Side-chain replacements in a minibinder against a VLRF1 release factor domain-containing protein

Target, from Candidatus Phosphoribacter hodrii: MSHRLLEHPEAAVEAGDTVTTVRWDGGGARCEWFRADPLGLVLIRRGGYAVGLARGGVLQTSKAGRRHVQGRTAAGGWSQQRFARRRENQADALVEAVVGHVERILVKGEGGIPDGLVLGGDRALAAAVLADPRCRALRDLPRRELPDLPDPDARVLAEALRRGRSVWIVPVPQPS

Starting binder, 64 residues: RTLPFKAQRIGDRIVAEVDHEELDRLSPEDRAEYRARAAIYAVEAFEAGPEVDYLDLEVELDDQ

Computed backbone of the complex, before any changes:
Amino acid sequence: MSHRLLEHPEAAVEAGDTVTTVRWDGGGARCEWFRADPLGLVLIRRGGYAVGLARGGVLQTSKAGRRHVQGRTAAGGWSQQRFARRRENQADALVEAVVGHVERILVKGEGGIPDGLVLGGDRALAAAVLADPRCRALRDLPRRELPDLPDPDARVLAEALRRGRSVWIVPVPQPS
Amino acid sequence: RTLPFKAQRIGDRIVAEVDHEELDRLSPEDRAEYRARAAIYAVEAFEAGPEVDYLDLEVELDDQ
Repeated sequence: MSHRLLEHPEAAVEAGDTVTTVRWDGGGARCEWFRADPLGLVLIRRGGYAVGLARGGVLQTSKAGRRHVQGRTAAGGWSQQRFARRRENQADALVEAVVGHVERILVKGEGGIPDGLVLGGDRALAAAVLADPRCRALRDLPRRELPDLPDPDARVLAEALRRGRSVWIVPVPQPS
Repeated sequence: RTLPFKAQRIGDRIVAEVDHEELDRLSPEDRAEYRARAAIYAVEAFEAGPEVDYLDLEVELDDQ
């Protein structure tokens, strides 16, 4: 077995509650630790959503779905203000539906309030969900954000769980 | 002693699956050593070679 890591006996570790910084000769890394269990997941985009509660890396309860979005050629062609207001109404309806699932699964569910959240999808929609009074118990929980997920479904929710429980390691360049 | 470490490059970071239960059982000194070794392994592996996107390895601790 290689002894290459023994070549960095000088490595220094600075550990915080959720972030660990490691520096060694020729490199550095910032490691983000997220140890929330039970873990709540809220993924929301205009095309779909997924909400889940996980314990020990296993989804206990989940709901995924899509929102039906109807186009309005007349609205889009003649009135930018009416088109913009219609998009906002559709977004409000989506947020309302997702808040209902979040309350049922993550606030009032038998699994109890999670110790932290994974948020994904559209940042503004996720923020709107958490701003609803029914989600008050979730607002101050530690959170991890995954902005680059595809449209939510059951497979995307499982991937978000995998990534949300993982250590995130970002190389830190040597200071110039 | 070794602990499993599965890592994948996703975007600008390395996403590493670890055994949280085993890490919680380590002393603070051993956990700090694991963190240092794992971070160095991951960074050097993903920066040194061609397009390495996935690692499946084990991190060795000093008190072997």

The site comprised a target sheet bearing Val22, Trp24, Trp33 and Val167 to Pro171, beside a helix bearing Arg162, Arg163 and Arg165. The binder's second strand paired with target Val167 and Ile169 through backbone hydrogen bonds, and its second helix lay across the sheet. All structures and effects were computed, and none was confirmed by experiment. Each mutant was built on the running best, initially the starting binder.

The first mutant was p.Ile14Val/p.His20Tyr/p.Tyr41Phe/p.Val43Leu. Binder Ile14 paired with target Ile169, His20 touched target Arg35 and Arg165, Tyr41 met target Leu5, and Val43 met target Trp24 and Pro171. Introduced into this binder, the set was a predicted setback for binding. Val14 and Tyr20 kept their backbone partners, but Phe41 lost its contact, and Leu43 traded target Trp24 for Ala29 and Ile169. Either loss could have contributed.

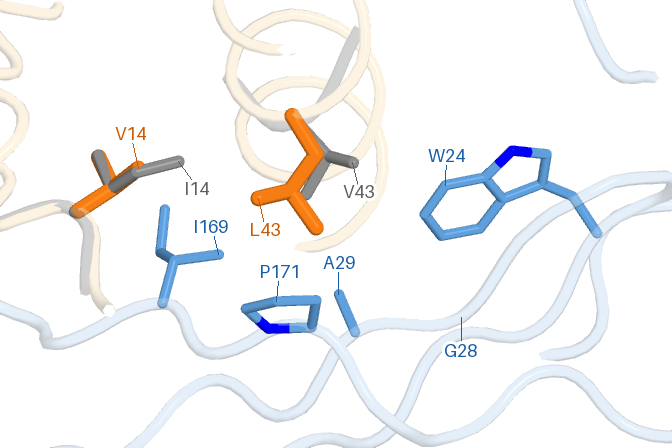
Binder p.Val43Leu and p.Ile14Val near target Trp24, Ile169 and Pro171, with old side chains gray, new ones orange and target residues blue. Throughout, dashed lines are the polar contacts of just the one model drawn; the description keeps to bonds found in a majority of the models.

In p.Phe5Ile/p.Arg13Glu/p.Val18Ala/p.Asp62Glu, the original Phe5 touched target Ile169, Arg13 target Trp168 and Val170, and Val18 target Val167; Asp62 had no stable partner. Against the running best, this mutant likely lost on binding. Ile5 lost contact, Glu13 retained only target Val170, and Ala18 merely grazed the surface. Three shorter side chains probably covered the hydrophobic strand less well.

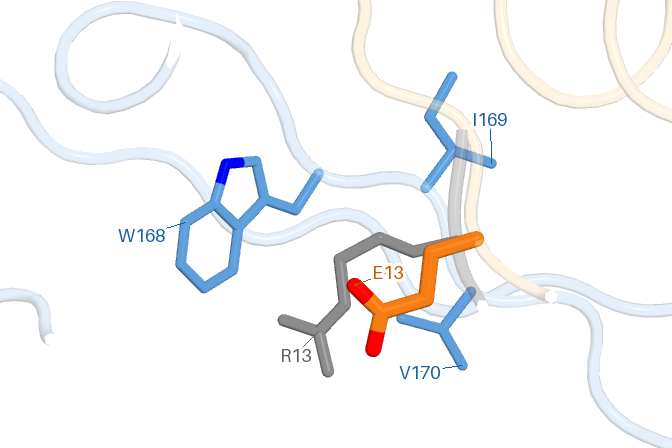
Binder p.Arg13Glu beside target Trp168 and Val170.

The mutant p.Glu44Lys/p.Glu60Asp replaced a second-helix glutamate hydrogen-bonded to target His8 and a third-strand residue outside the interface. Predicted recognition of the target equaled that of the running best. Lys44 rested against target Trp24 instead, perhaps offsetting the lost bond.

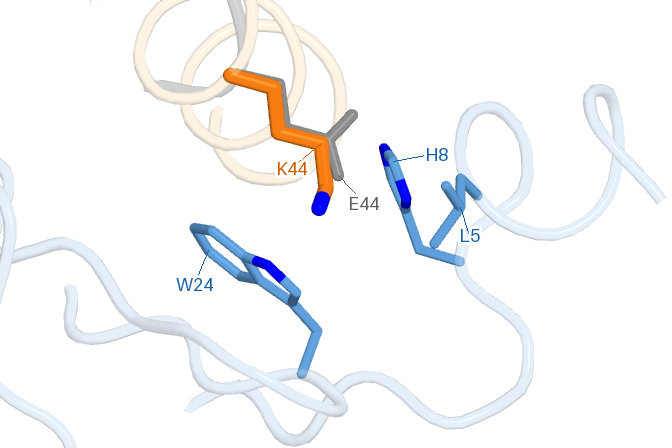
Binder p.Glu44Lys near target His8 and Trp24.

In p.Glu17Gln/p.Glu47Arg, binder Glu17 had formed a salt bridge with target Arg162, and Glu47 had brushed target Pro171. The pair was likely a wash. Gln17 hydrogen-bonded to the same arginine and Arg47 to the backbone of target Gly26, suggesting that position 17 did not need its charge.

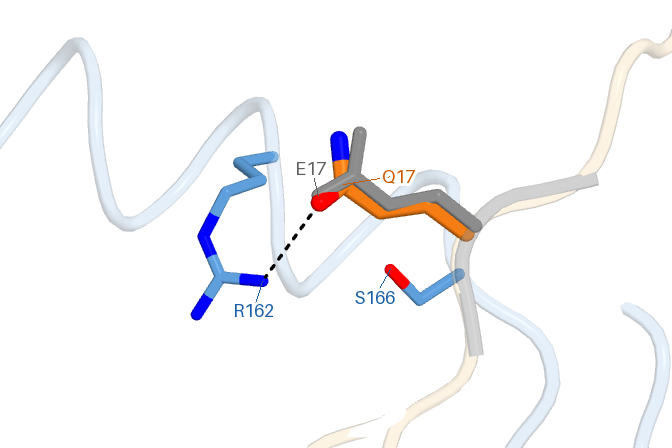
Binder p.Glu17Gln beside target Arg162 and Ser166.

Next came p.Gln8Arg/p.Ile10Arg/p.Val15Glu/p.Leu23Val. Binder Gln8 had hydrogen-bonded to target Arg162, Ile10 and Val15 had touched target Arg163, Val15 also target Trp168, and Leu23 target Trp33. Predicted binding improved, and all four were carried forward. Glu15 formed a salt bridge with target Arg163 while still touching Trp168. This charge pairing plausibly outweighed the lost bond at position 8, a weaker contact from Val23 and the like charge of Arg10 near target Arg163, although no replacement was isolated.

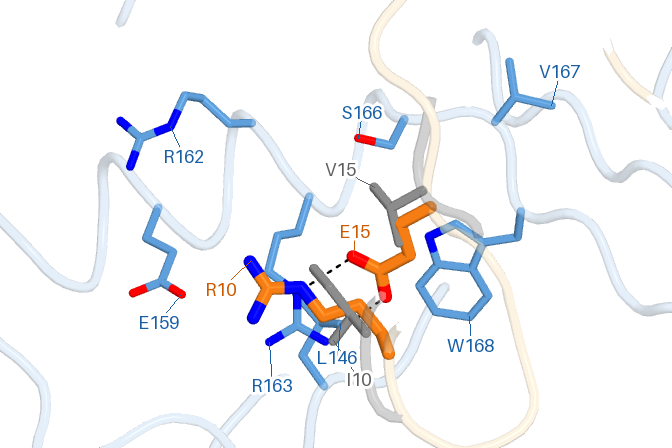
Binder p.Val15Glu and p.Ile10Arg near target Glu159, Arg163 and Trp168.

The single replacement p.Ala16Trp altered a strand residue whose backbone paired with target Val167. The computed verdict was inconsequential. The pairing survived and the indole reached target Trp33, Val167 and Ile169, but binder Tyr34 and Ala36 lost their contacts with target Trp33 and Val22, respectively. Gains and losses apparently canceled.

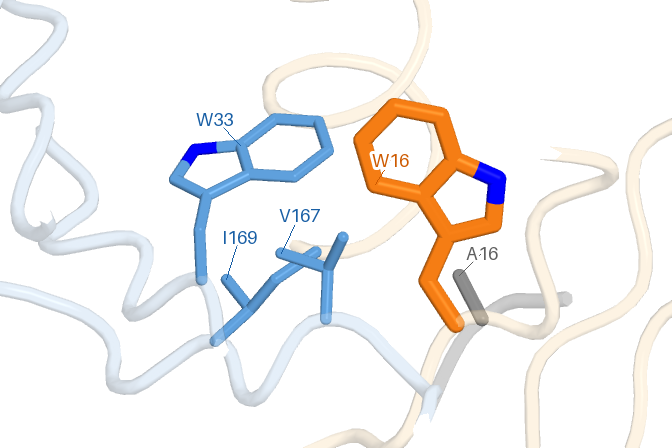
Binder p.Ala16Trp among target Trp33, Val167 and Ile169.

In p.Arg13Thr/p.Arg37Tyr/p.Glu44Asp/p.Glu47Leu, the original Arg13 lay on target Trp168, Arg37 had no stable partner, Glu44 hydrogen-bonded to target His8 and Trp24, and Glu47 grazed target Pro171. The combination was a setback for modelled binding. Thr13 kept target Trp168 and Leu47 met target Trp24 and Pro171, but the shorter Asp44 made neither hydrogen bond. The binder also shifted, and its Ile40 left target His8 and Val22, so weaker seating of the second helix may have been responsible.

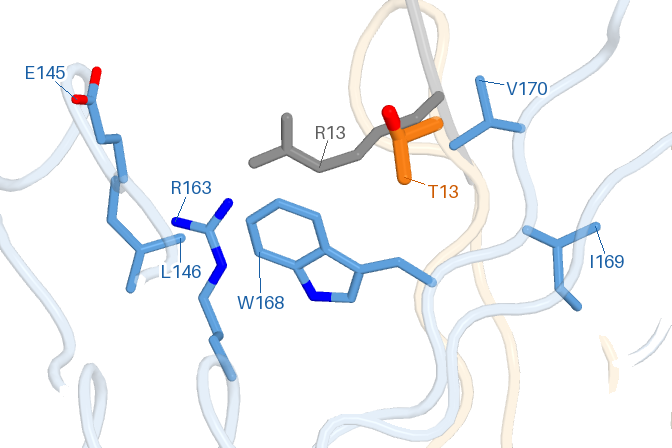
Binder p.Arg13Thr near target Arg163 and Trp168.

The mutant p.Glu15Pro/p.Ala16Trp changed the binder's partners for target Arg163 and the Val167 backbone. Against the running best, it likely lost on binding by a wide margin. Trp16 made the same contacts as when it was neutral alone, which implicated Pro15. Proline removed the salt bridge, hardly reached target Trp168 and, lacking an amide hydrogen, probably suited the strand poorly.

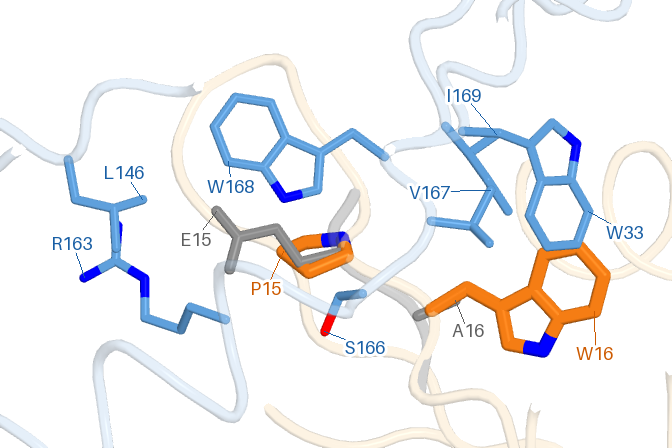
Binder p.Glu15Pro and p.Ala16Trp near target Arg163, Val167 and Trp168.

In p.Ala32Leu, the original second-helix alanine only brushed target Val13. Predicted recognition improved over the running best, and Leu32 was retained. It lightly touched target Val13 and Ala15, while binder Arg35 gained a hydrogen bond to target Thr20 and Ala39 took over from Ala36 against target Val22. The direct contacts explained little; the helix may have settled more favorably.

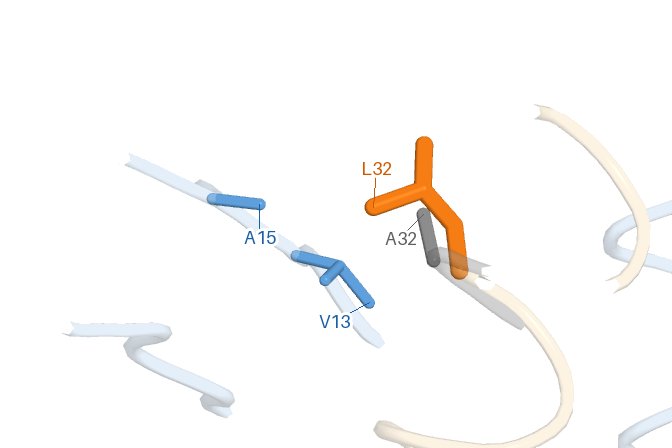
Binder p.Ala32Leu beside target Val13 and Ala15.

Further along that helix, p.Arg35Lys/p.Ala38Met replaced an arginine touching target Thr20 and Trp33 and an alanine with no stable contact. The pair was likely an improvement and joined the running best. Lys35 kept only target Trp33, whereas Met38 reached target Trp33, Val167 and Ile169. A flexible nonpolar chain filling this hydrophobic patch was the plausible cause, though neither replacement was tested alone.

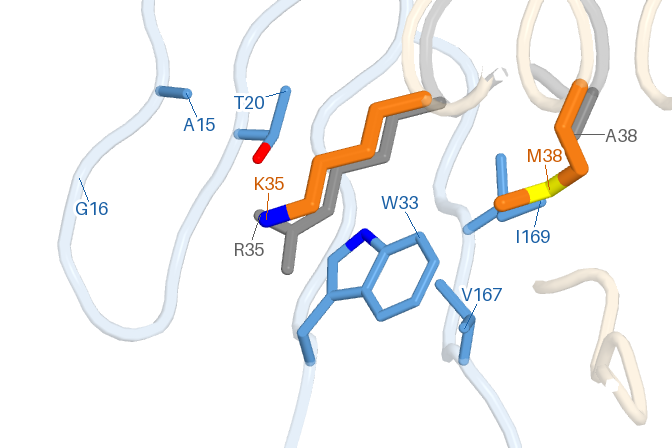
Binder p.Arg35Lys and p.Ala38Met near target Thr20, Trp33, Val167 and Ile169.

In p.Glu15Lys/p.Ala39Val, binder Glu15 had bridged to target Arg163 and Ala39 had rested on target Val22. Predicted binding suffered severely. Lys15 placed a positive charge beside target Arg163, and binder Arg10 lost both that contact and a salt bridge it had formed with target Glu159. Repulsion was the likely reason, consistent with the earlier cost of replacing Glu15, although crowding by Val39, which also reached target Cys31 and Ile169, could not be excluded.

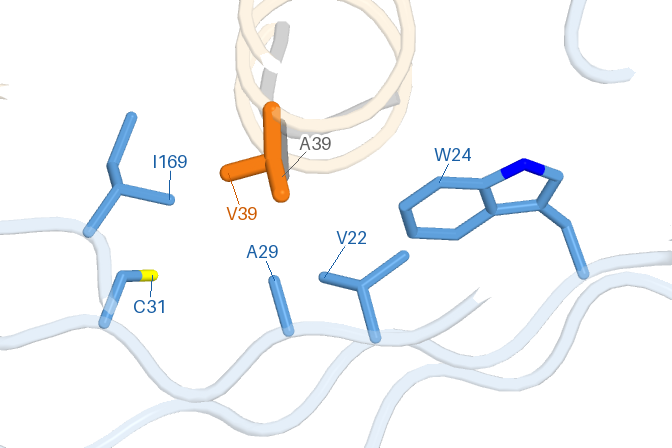
Binder p.Ala39Val near target Val22, Cys31 and Ile169.

The replacement p.Glu17Ala truncated a strand side chain lying against target Arg162. The computed effect was inconsequential. Ala17 only skimmed target Ser166, so, as with glutamine, this glutamate appeared dispensable.

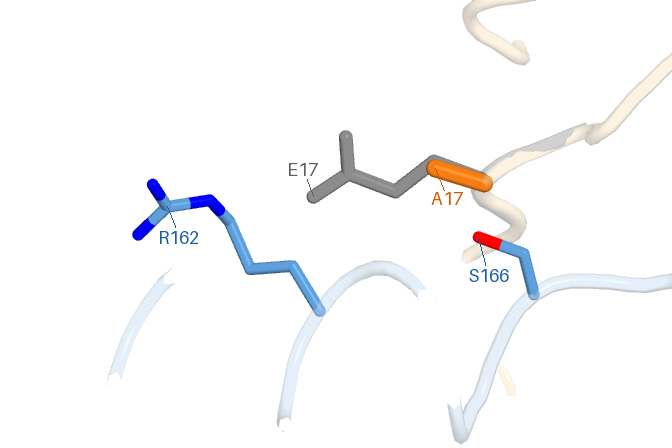
Binder p.Glu17Ala near target Arg162 and Ser166.

The mutant p.Arg37Phe/p.Leu55Met changed two binder residues without stable target contacts. Introduced into this binder, the pair was predicted to be neutral for binding. Phe37 met target Leu5 and binder Tyr41 met target Arg4, while Met55 stayed clear. These contacts with the target's amino terminus apparently added little.

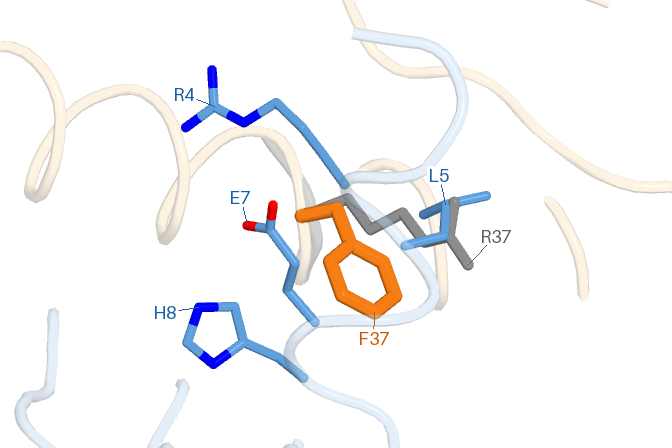
Binder p.Arg37Phe near target Arg4 and Leu5.

In p.Glu21Ser, the original first-helix glutamate skirted target Gly56 and Arg165. Against the running best, the mutant likely tied on binding. Ser21 made no lasting contact, and there had probably been little to lose.

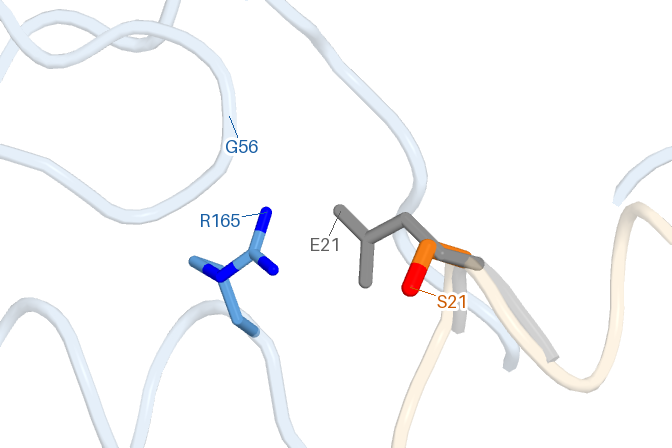
Binder p.Glu21Ser near target Gly56 and Arg165.

In p.Arg10Ile/p.Val23Ile/p.Leu32Ala/p.Leu55Phe, binder Arg10 had bridged to target Glu159 beside Arg163, Val23 had touched target Trp33, Leu32 had touched target Val13, and Leu55 had no partner. Predicted recognition matched that of the running best. Ile10 shed both the salt bridge and the like-charge pairing, Ile23 kept its contact, and Ala32 had none. Given the earlier gain from Leu32, either the other replacements compensated or it mattered less in this background.

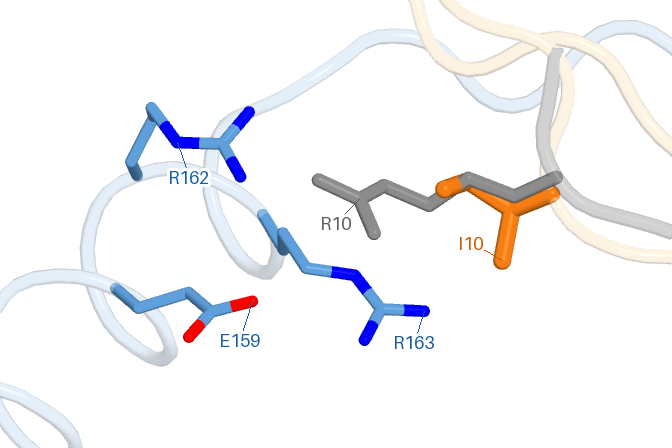
Binder p.Arg10Ile near target Glu159 and Arg163.

The replacement p.Tyr34Met removed a second-helix aromatic ring lying against target Trp33. It was likely a setback. Met34 still touched the tryptophan, but contacts elsewhere rearranged, with binder Val18 leaving target Val167 and His20 leaving target Arg35. The rigid ring may have supported this region better than a flexible chain.

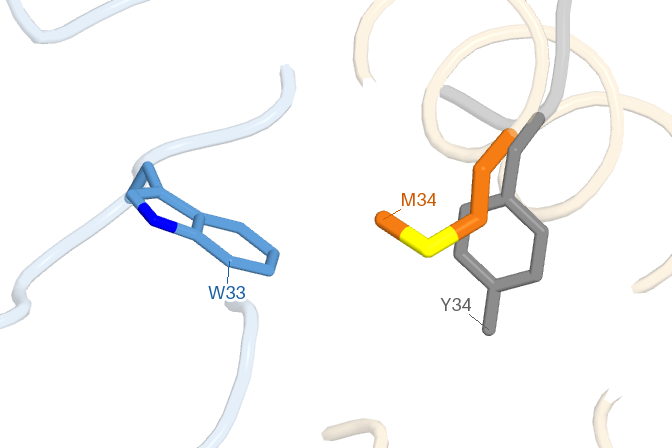
Binder p.Tyr34Met beside target Trp33.

In p.Ala16Tyr/p.Leu55Ser, binder Ala16 had paired with the backbone of target Val167, and Leu55 lay outside the interface. Modelled binding suffered. Tyr16 kept the pairing and touched target Ile169, but binder Val23 and Tyr34 both lost target Trp33. Tryptophan had been tolerated at position 16 before Met38 arrived, so the tyrosine may have competed with that methionine. Alternatively, polar Ser55 may have loosened the binder's fold.

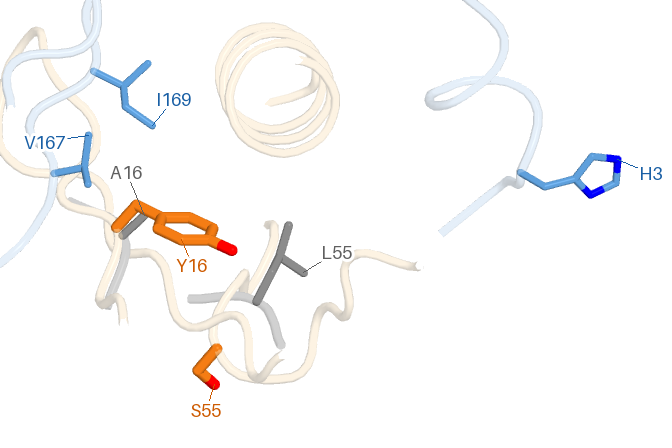
Binder p.Ala16Tyr and p.Leu55Ser with target His3, Val167 and Ile169.

The best design overall was p.Gln8Arg/p.Ile10Arg/p.Val15Glu/p.Leu23Val/p.Ala32Leu/p.Arg35Lys/p.Ala38Met. Its interface was modelled with confidence, and its predicted binding far exceeded that of the starting binder.

Final binder: RTLPFKARRRGDRIEAEVDHEEVDRLSPEDRLEYKARMAIYAVEAFEAGPEVDYLDLEVELDDQ

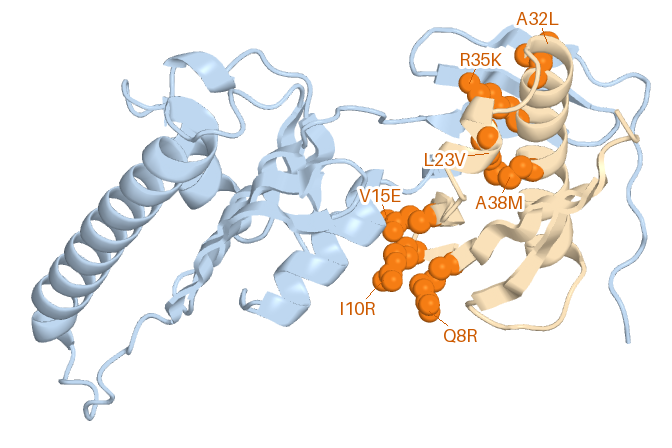
The final complex, with the target pale blue, the binder pale orange and side chains differing from the start as orange spheres.

The predictions favored a binder that paired positions 14 and 16 with the backbone of target Ile169 and Val167 and presented glutamate at 15 to target Arg163. Around target Trp33, Val167 and Ile169, they favored methionine at 38, tyrosine at 34 and nonpolar residues at 18 and 23. Leucine at 32 helped in one background. The best design also held Ala39, Ile40 and Val43 against target Val22, Trp24 and Pro171, and Glu44 beside target His8, while positions 17, 21 and 37 tolerated change. The predictions argued most strongly against proline or, in a paired replacement, lysine at 15. Bulk at 16 brought no gain, and mutants that shortened several side chains facing the target strand or included aspartate at 44 were disfavored.